Designing an antibody Fv against antibiotic biosynthesis monooxygenase from Brevundimonas sp.

The chemical problem at this site is a mixed surface. Helix residues offer a bulky aromatic patch with threonines and a lysine around it, and a neighbouring strand and loops offer small side chains and exposed backbone. A binder has to cover the greasy part without leaving polar groups unpaired. Everything below is computed: the structures and the predicted binding both come from a model, and nothing was measured.

Target: MYGLITRLTANPGQREALTELLVGGLAYRPGCLSYIVALDPQTHDGLWVTEVWMDEAAHKASLAMPETKSFTTRGWPMIATMHDTVVTQPVGGLGLD

Starting template, VH then VL: VH: QVQLQQSGAELVRPGASVTLSCKASGYTGTFLAFHWVKQTPVHGLEWIGTIIPIDDDIAYNQKFKGKAILTAGKSSSTAYMELRSLTSEDSAVYYCTGLDFSNSYWGQGTLVTVSA VL: DVVMTQTPLSLPVSLGDQASISCRSSQSLLSDDDVSVVHWYLQKPGQSPNLLIYKTSNRASGVPDRFSGSGSGTDFTLKISRVEAEDLGVYFCSQVNIWSNTFGGGTKLEIK

Predicted complex (target, then binder):
């Protein structure tokens, strides 16, 4: 399994809209096993995206999907900072089988 | 750390074509949109068009359709602009500027001089 | 087409003054389906533009806190709380999204 953890800072006033776009647009791509969007309780505009993919190849394939292109276009103005992504190797968990 | 490196100055004749390049050196992200911009004293900064290499997507300012042709290099880190049927009005400094989700990067500019 | 009207065209100041530059869009940058943002750049003589403020109100890395951006709808403002000699040059606003840019005409910040 291939895991990604990304911290985002939304543009002021845009966190709710950005969250809806992430969950509604990106959560259901083929090969994605888990996609969790969580608010950062320590900041007004921060949020986290935790992803688990079948493998790195499935994640790479997703970058060219229409859903991802649509998110890029609509989400770009809502994101003030996309912080460095942490790559992980998930070994299991409830809901991942 | 990230630098947009543009090709060198060009001296060209009217009616010719020239191709400018822009390479994102040191960029480690997966997404970068390359915007091309013309600067002249008369018109200031004018957006020419945009190419997003990872998506193979291109958009043009209508004013520059047919004048400029945008292409991407083999990697997602290089963009090209061909300027066709050059006239003296095409003499300018041409910038590439790169946009990712968090940053805007500018190249150093390429001077194009169209002279008989 | 969107037009960005930038005022003033020339802004003479004394060092230490506050400066304010306005940028107005011909169309609202807020809609149900699209959120457009404004970037601010400084171009010093012989240099490329440098990003100061991105996505309306965010300072770029290394930009001093004396620079601030604000606005929404059609009206956007860049403020410099205390002008320093290194701040002199031409300031540009831009309405920007991932696909396009529309630049203002520029404001020259110069010594009286």

Numbering is sequential along each chain. On the target, the main features are Leu63, Ala64, Lys69, Phe71, Thr72, Thr73, Trp76 and Pro77 on the helices, Ala80, Thr81 and Met82 on the strand, and Asn11, Pro12 and Ile79 in loops. Each round tested substitutions on the template, meaning the best design so far.

Round 1 put valine in place of VH Asp100 and alanine in place of VH Phe101, both in CDR-H3. Asp100 made a backbone hydrogen bond to target Trp76. Phe101 sat against target Phe71, Thr72, Trp76, Ile79 and Met82.

Incorporating this pair was predicted to reduce affinity sharply, so the template stayed. The model could not place the variant reliably, so its contacts can't be read. Alanine's small size probably left the aromatic patch poorly covered, though the two changes were not separated.

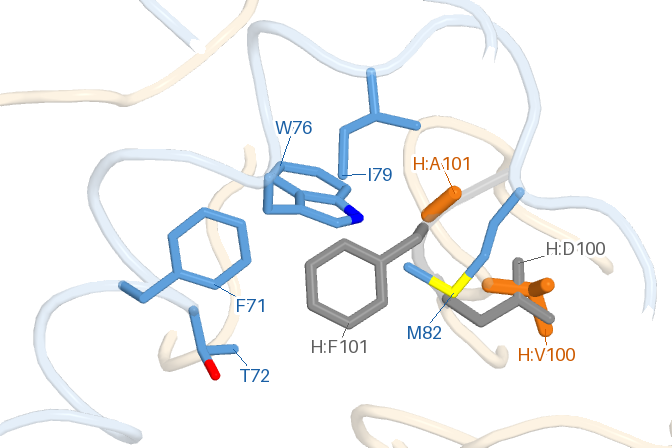
VH Phe101 to alanine and VH Asp100 to valine, near target Phe71, Thr72, Trp76, Ile79 and Met82; the old side chains are gray, the new ones orange and the target's residues blue. The close-ups each come from a single predicted structure, whose polar contacts are dashed; the text follows the consensus of the predictions, so the two can differ.

Round 2 put aspartate in place of VH Phe101, along with isoleucine in place of VL Val96 in CDR-L3. Phe101 had the five contacts just described, and Val96 rested on target Trp76.

The binder was changed by both substitutions at once. What followed for predicted binding was severe impairment, and the template was kept. Again there was no dependable pose. A negative charge facing a greasy patch is the likelier culprit, but the pair was not split.

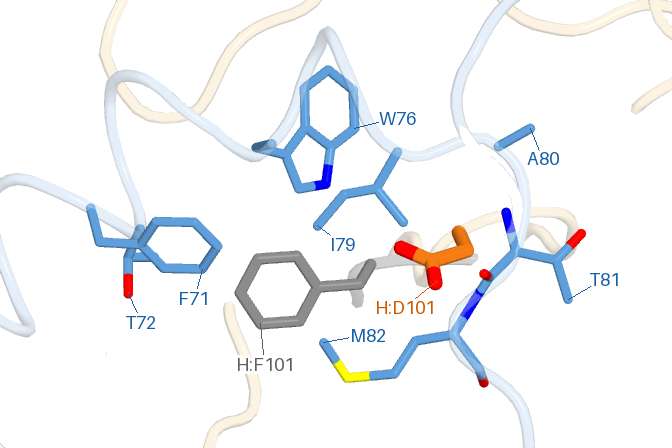
VH Phe101 to aspartate, laid onto the earlier design's pose, with target Phe71, Thr72, Trp76, Ile79, Ala80, Thr81 and Met82.

Round 3 put leucine in place of VH Phe31 in CDR-H1 and tryptophan in place of VH Phe101. Phe31 touched target Thr72, while Phe101 covered its usual five residues.

In the presence of these two substitutions, predicted binding to the target appeared greatly enhanced, and the double variant became the new template. Trp101 kept all five contacts. Leu31 had no lasting contact, but VH Leu32 now met Thr72 and VH Ile54 reached Ala64. VH Thr30 lost Leu63, and VH Ser102 lost its packing on Thr81. The larger aromatic surface of tryptophan may have helped, but the share owed to each change is unknown.

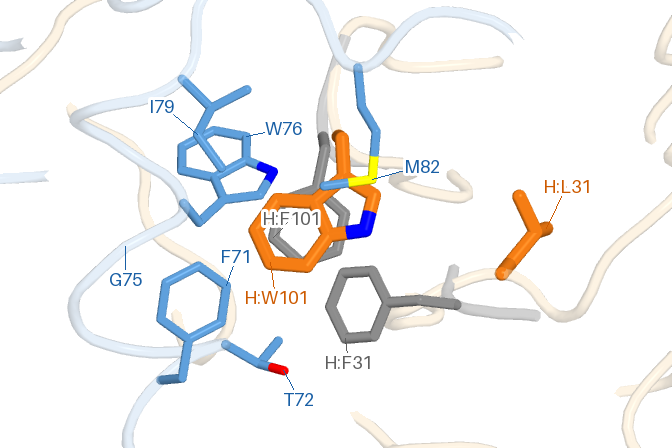
VH Phe101 to tryptophan and VH Phe31 to leucine, with target Phe71, Thr72, Gly75, Trp76, Ile79 and Met82.

Round 4 put proline in place of VL Ser57 in CDR-L2, a residue that only grazed target Pro12.

Note: this substitution was expected to leave the complex with the target about unchanged, so the template stayed. Pro57 packed against Pro12, while VH Ile54 lost Ala64. A small greasy contact at the edge seems to have added little.

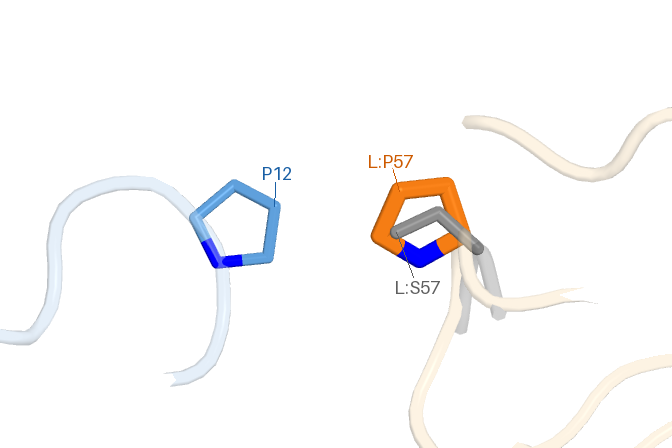
VL Ser57 to proline, beside target Pro12.

Round 5 put leucine in place of VL Asp33 in CDR-L1 and leucine in place of VL Asn97 in CDR-L3. Asp33 formed a salt bridge with target Arg74; Asn97 had only a faint contact with Trp76.

Incorporating both leucines was predicted to reduce affinity, and the template was retained. Leu33 lay against Arg74 and Met78, and Leu97 made slight contact with Trp76 and Pro77. Losing the charge pair with Arg74 may explain the drop, though Leu97 could have contributed.

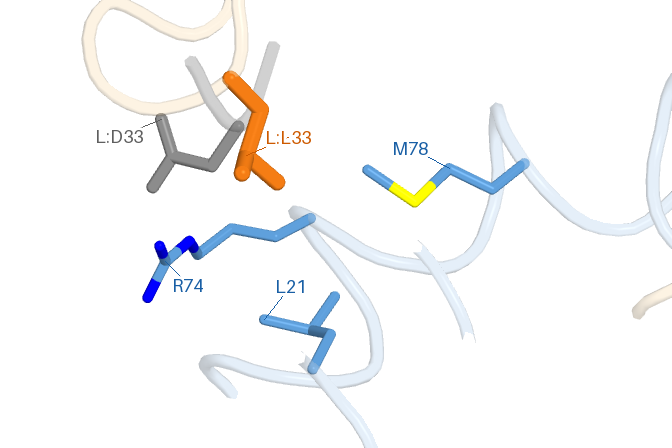
VL Asp33 to leucine, with target Leu21, Arg74 and Met78.

Round 6 returned to VL Ser57, still lightly touching target Pro12, and put valine in its place.

The binder was changed by this one substitution. What followed for predicted binding was no clear net effect, and the template stood. Val57 packed on Pro12, much as proline had, again suggesting that this edge contact counts for little.

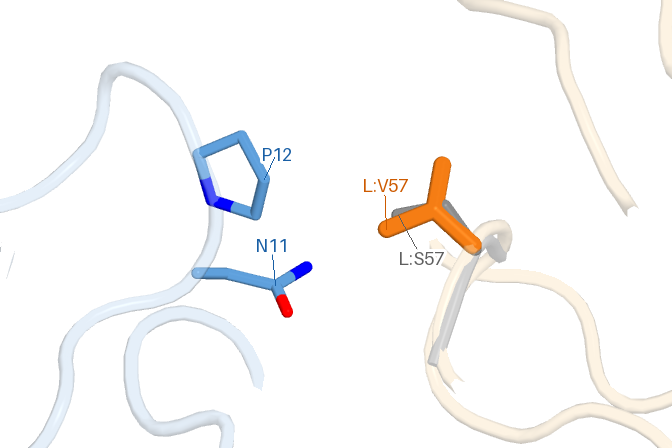
VL Ser57 to valine, with target Asn11 and Pro12.

Round 7 put isoleucine in place of VH Trp101 and alanine in place of VL Lys55 in CDR-L2. Trp101 covered the five-residue patch. Lys55 made a backbone hydrogen bond to target Asn11, while its side chain hydrogen-bonded to the backbone of Trp76 and Ile79 and packed on Trp76.

In the presence of both substitutions, predicted binding to the target appeared severely diminished, so the template held. No trustworthy pose emerged. Isoleucine is greasy but not aromatic, and alanine cannot make the lysine side chain's hydrogen bonds; either loss could be responsible.

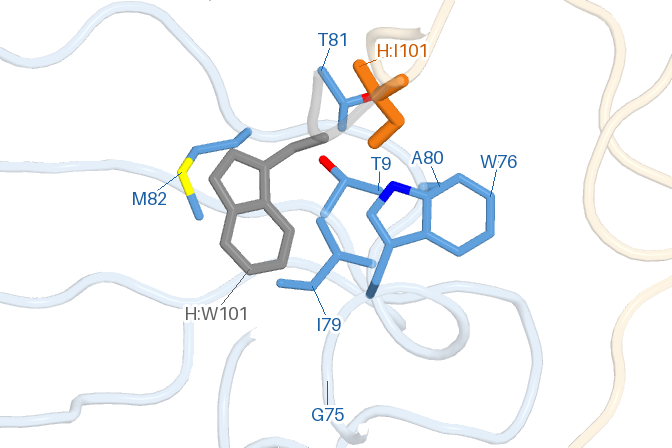
VH Trp101 to isoleucine, laid onto the earlier design's pose, with target Thr9, Gly75, Trp76, Ile79, Ala80, Thr81 and Met82.

Round 8 put phenylalanine in place of VL Val37 in CDR-L1, which rested on target Pro77.

Note: this substitution was expected to weaken the complex with the target substantially, and the template was kept. Phe37 reached both Trp76 and Pro77, and VL Tyr54 gained a hydrogen bond to Thr81. However, VH Asp55 lost its packing on Lys69, VL Asn58 its hydrogen bond to Asn11, and VL Val96 its contact with Trp76. The extra bulk probably disturbed its neighbours.

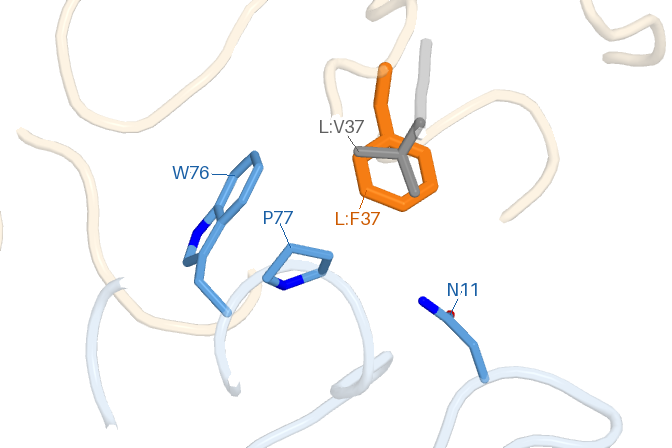
VL Val37 to phenylalanine, with target Asn11, Trp76 and Pro77.

Round 9 put tryptophan in place of VH Ile54 in CDR-H2, which packed on target Leu63 and Ala64.

Incorporating this substitution was predicted to reduce affinity, and the template remained. Trp54 packed on Lys69 instead, giving up both greasy partners. Its size is the likely reason.

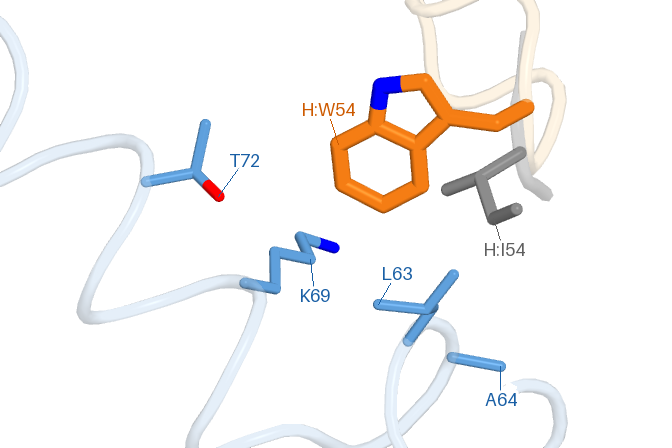
VH Ile54 to tryptophan, with target Leu63, Ala64, Lys69 and Thr72.

Round 10 put phenylalanine in place of VH Leu32 in CDR-H1 and glutamine in place of VH Trp101. Leu32 touched target Thr72, and Trp101 held the aromatic patch.

The binder was changed by this pair. What followed for predicted binding was severe impairment, leaving the template as it was. The pose was too uncertain to interpret. Glutamine is polar and lacks an aromatic ring, a plausible cause, but Phe32 was not tested alone.

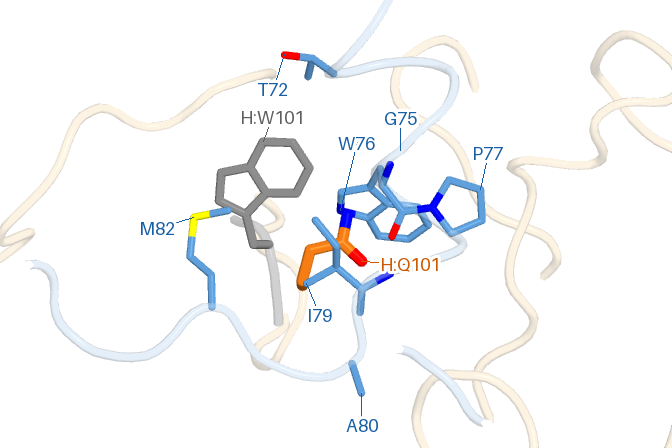
VH Trp101 to glutamine, laid onto the earlier design's pose, with target Thr72, Gly75, Trp76, Pro77, Ile79, Ala80 and Met82.

Round 11 put tyrosine in place of VH Asp100 and phenylalanine in place of VL Asp33. Asp100 gave a backbone hydrogen bond to target Trp76, and Asp33 a salt bridge to Arg74.

In the presence of both substitutions, predicted binding to the target appeared severely diminished, and the template was unchanged. With no reliable pose, the contacts don't show why. Two acidic residues were replaced by bulky aromatic ones, and their effects can't be separated.

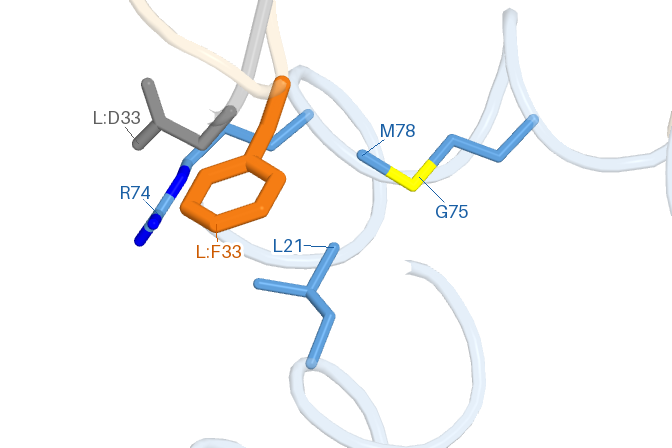
VL Asp33 to phenylalanine, laid onto the earlier design's pose, with target Leu21, Arg74, Gly75 and Met78.

Round 12 put isoleucine in place of VL Tyr54, a framework residue next to CDR-L2. The tyrosine side chain hydrogen-bonded to the backbone of target Ala80 and packed on that residue.

Note: this substitution was expected to strengthen the complex with the target, and it became the new template. Ile54 showed no lasting target contact, so the listed contacts don't explain the gain.

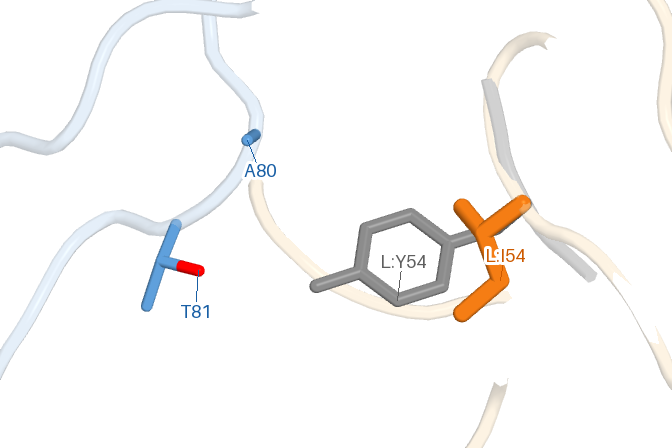
VL Tyr54 to isoleucine, with target Ala80 and Thr81.

Round 13 put phenylalanine in place of VH Ser102 in CDR-H3. Ser102 packed on target Thr81, and its side chain hydrogen-bonded to the backbone of Met82.

Incorporating this substitution was predicted to reduce affinity sharply, so the template stayed. Phe102 packed on Ala80 instead. Phenylalanine cannot replace serine's side-chain hydrogen bond, which probably mattered.

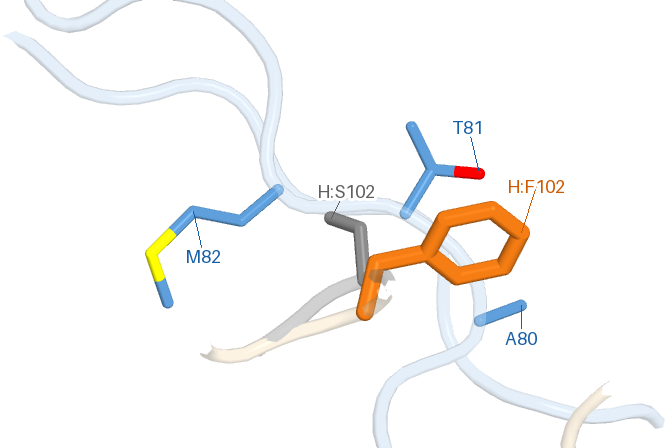
VH Ser102 to phenylalanine, with target Ala80, Thr81 and Met82.

Round 14 put tyrosine in place of VL Ile98 in CDR-L3, which packed on target Thr72 and Trp76.

The binder was changed by this substitution alone. What followed for predicted binding was severe impairment, and the template was kept. Tyr98 packed on Thr72 and Thr73 but lost Trp76, so a larger, more polar side chain seems to suit this spot poorly.

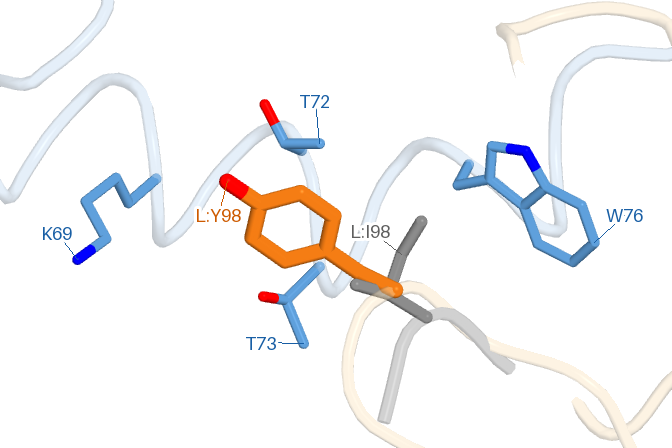
VL Ile98 to tyrosine, with target Lys69, Thr72, Thr73 and Trp76.

Round 15 put threonine in place of VL Asp33. In this template, Asp33 no longer held a steady contact with the target.

In the presence of this substitution, predicted binding to the target appeared about unaffected, and the template stood. Thr33 packed on Arg74. With no steady salt bridge left to lose, a neutral result is reasonable.

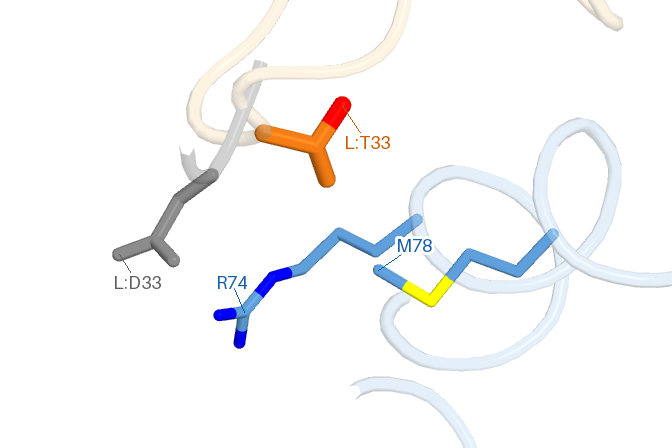
VL Asp33 to threonine, with target Arg74 and Met78.

The best design overall was therefore the round 12 template, with VH Leu31, VH Trp101 and VL Ile54. It was predicted to bind far better than the start, with a confident modelled interface.

Final design, VH then VL: VH: QVQLQQSGAELVRPGASVTLSCKASGYTGTLLAFHWVKQTPVHGLEWIGTIIPIDDDIAYNQKFKGKAILTAGKSSSTAYMELRSLTSEDSAVYYCTGLDWSNSYWGQGTLVTVSA VL: DVVMTQTPLSLPVSLGDQASISCRSSQSLLSDDDVSVVHWYLQKPGQSPNLLIIKTSNRASGVPDRFSGSGSGTDFTLKISRVEAEDLGVYFCSQVNIWSNTFGGGTKLEIK

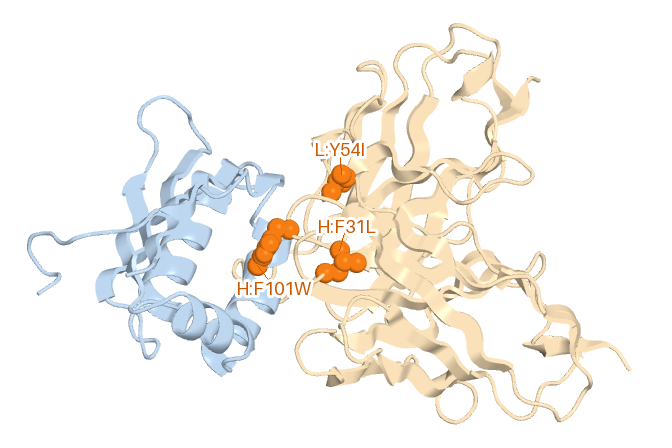
The whole final complex, with the target pale blue, the binder pale orange and the side chains that differ from the start shown as orange spheres.

What does this target want from a binder? The predictions favor a large aromatic side chain at VH 101, against Phe71, Thr72, Trp76, Ile79 and Met82. Tryptophan sat in the best design, and every design with alanine, aspartate, isoleucine or glutamine there fared far worse, though always alongside a second change. Next door, VH 102 favors a small side chain that can hydrogen-bond, as serine does to the backbone of Met82.

Around Trp76 and Pro77, the predictions favor compact greasy residues: valine at VL 37 over phenylalanine, and isoleucine at VL 98 over tyrosine. Isoleucine at VH 54 likewise suits Leu63 better than tryptophan. VL Lys55 is worth keeping for its hydrogen bonds, although its loss was tested only together with that of Trp101. In the final model, VH Asp55 and Asp57 also form salt bridges with Lys69, but neither was varied.

VL 57 looks tolerant. VL 33 accepts threonine in the final setting, while leucine and phenylalanine there came with poorer predictions in mixed changes. VL 54 favors isoleucine over tyrosine for reasons the contacts don't reveal. Above all, avoid shrinking or adding polarity at VH 101, and avoid adding bulk where a compact side chain already fits.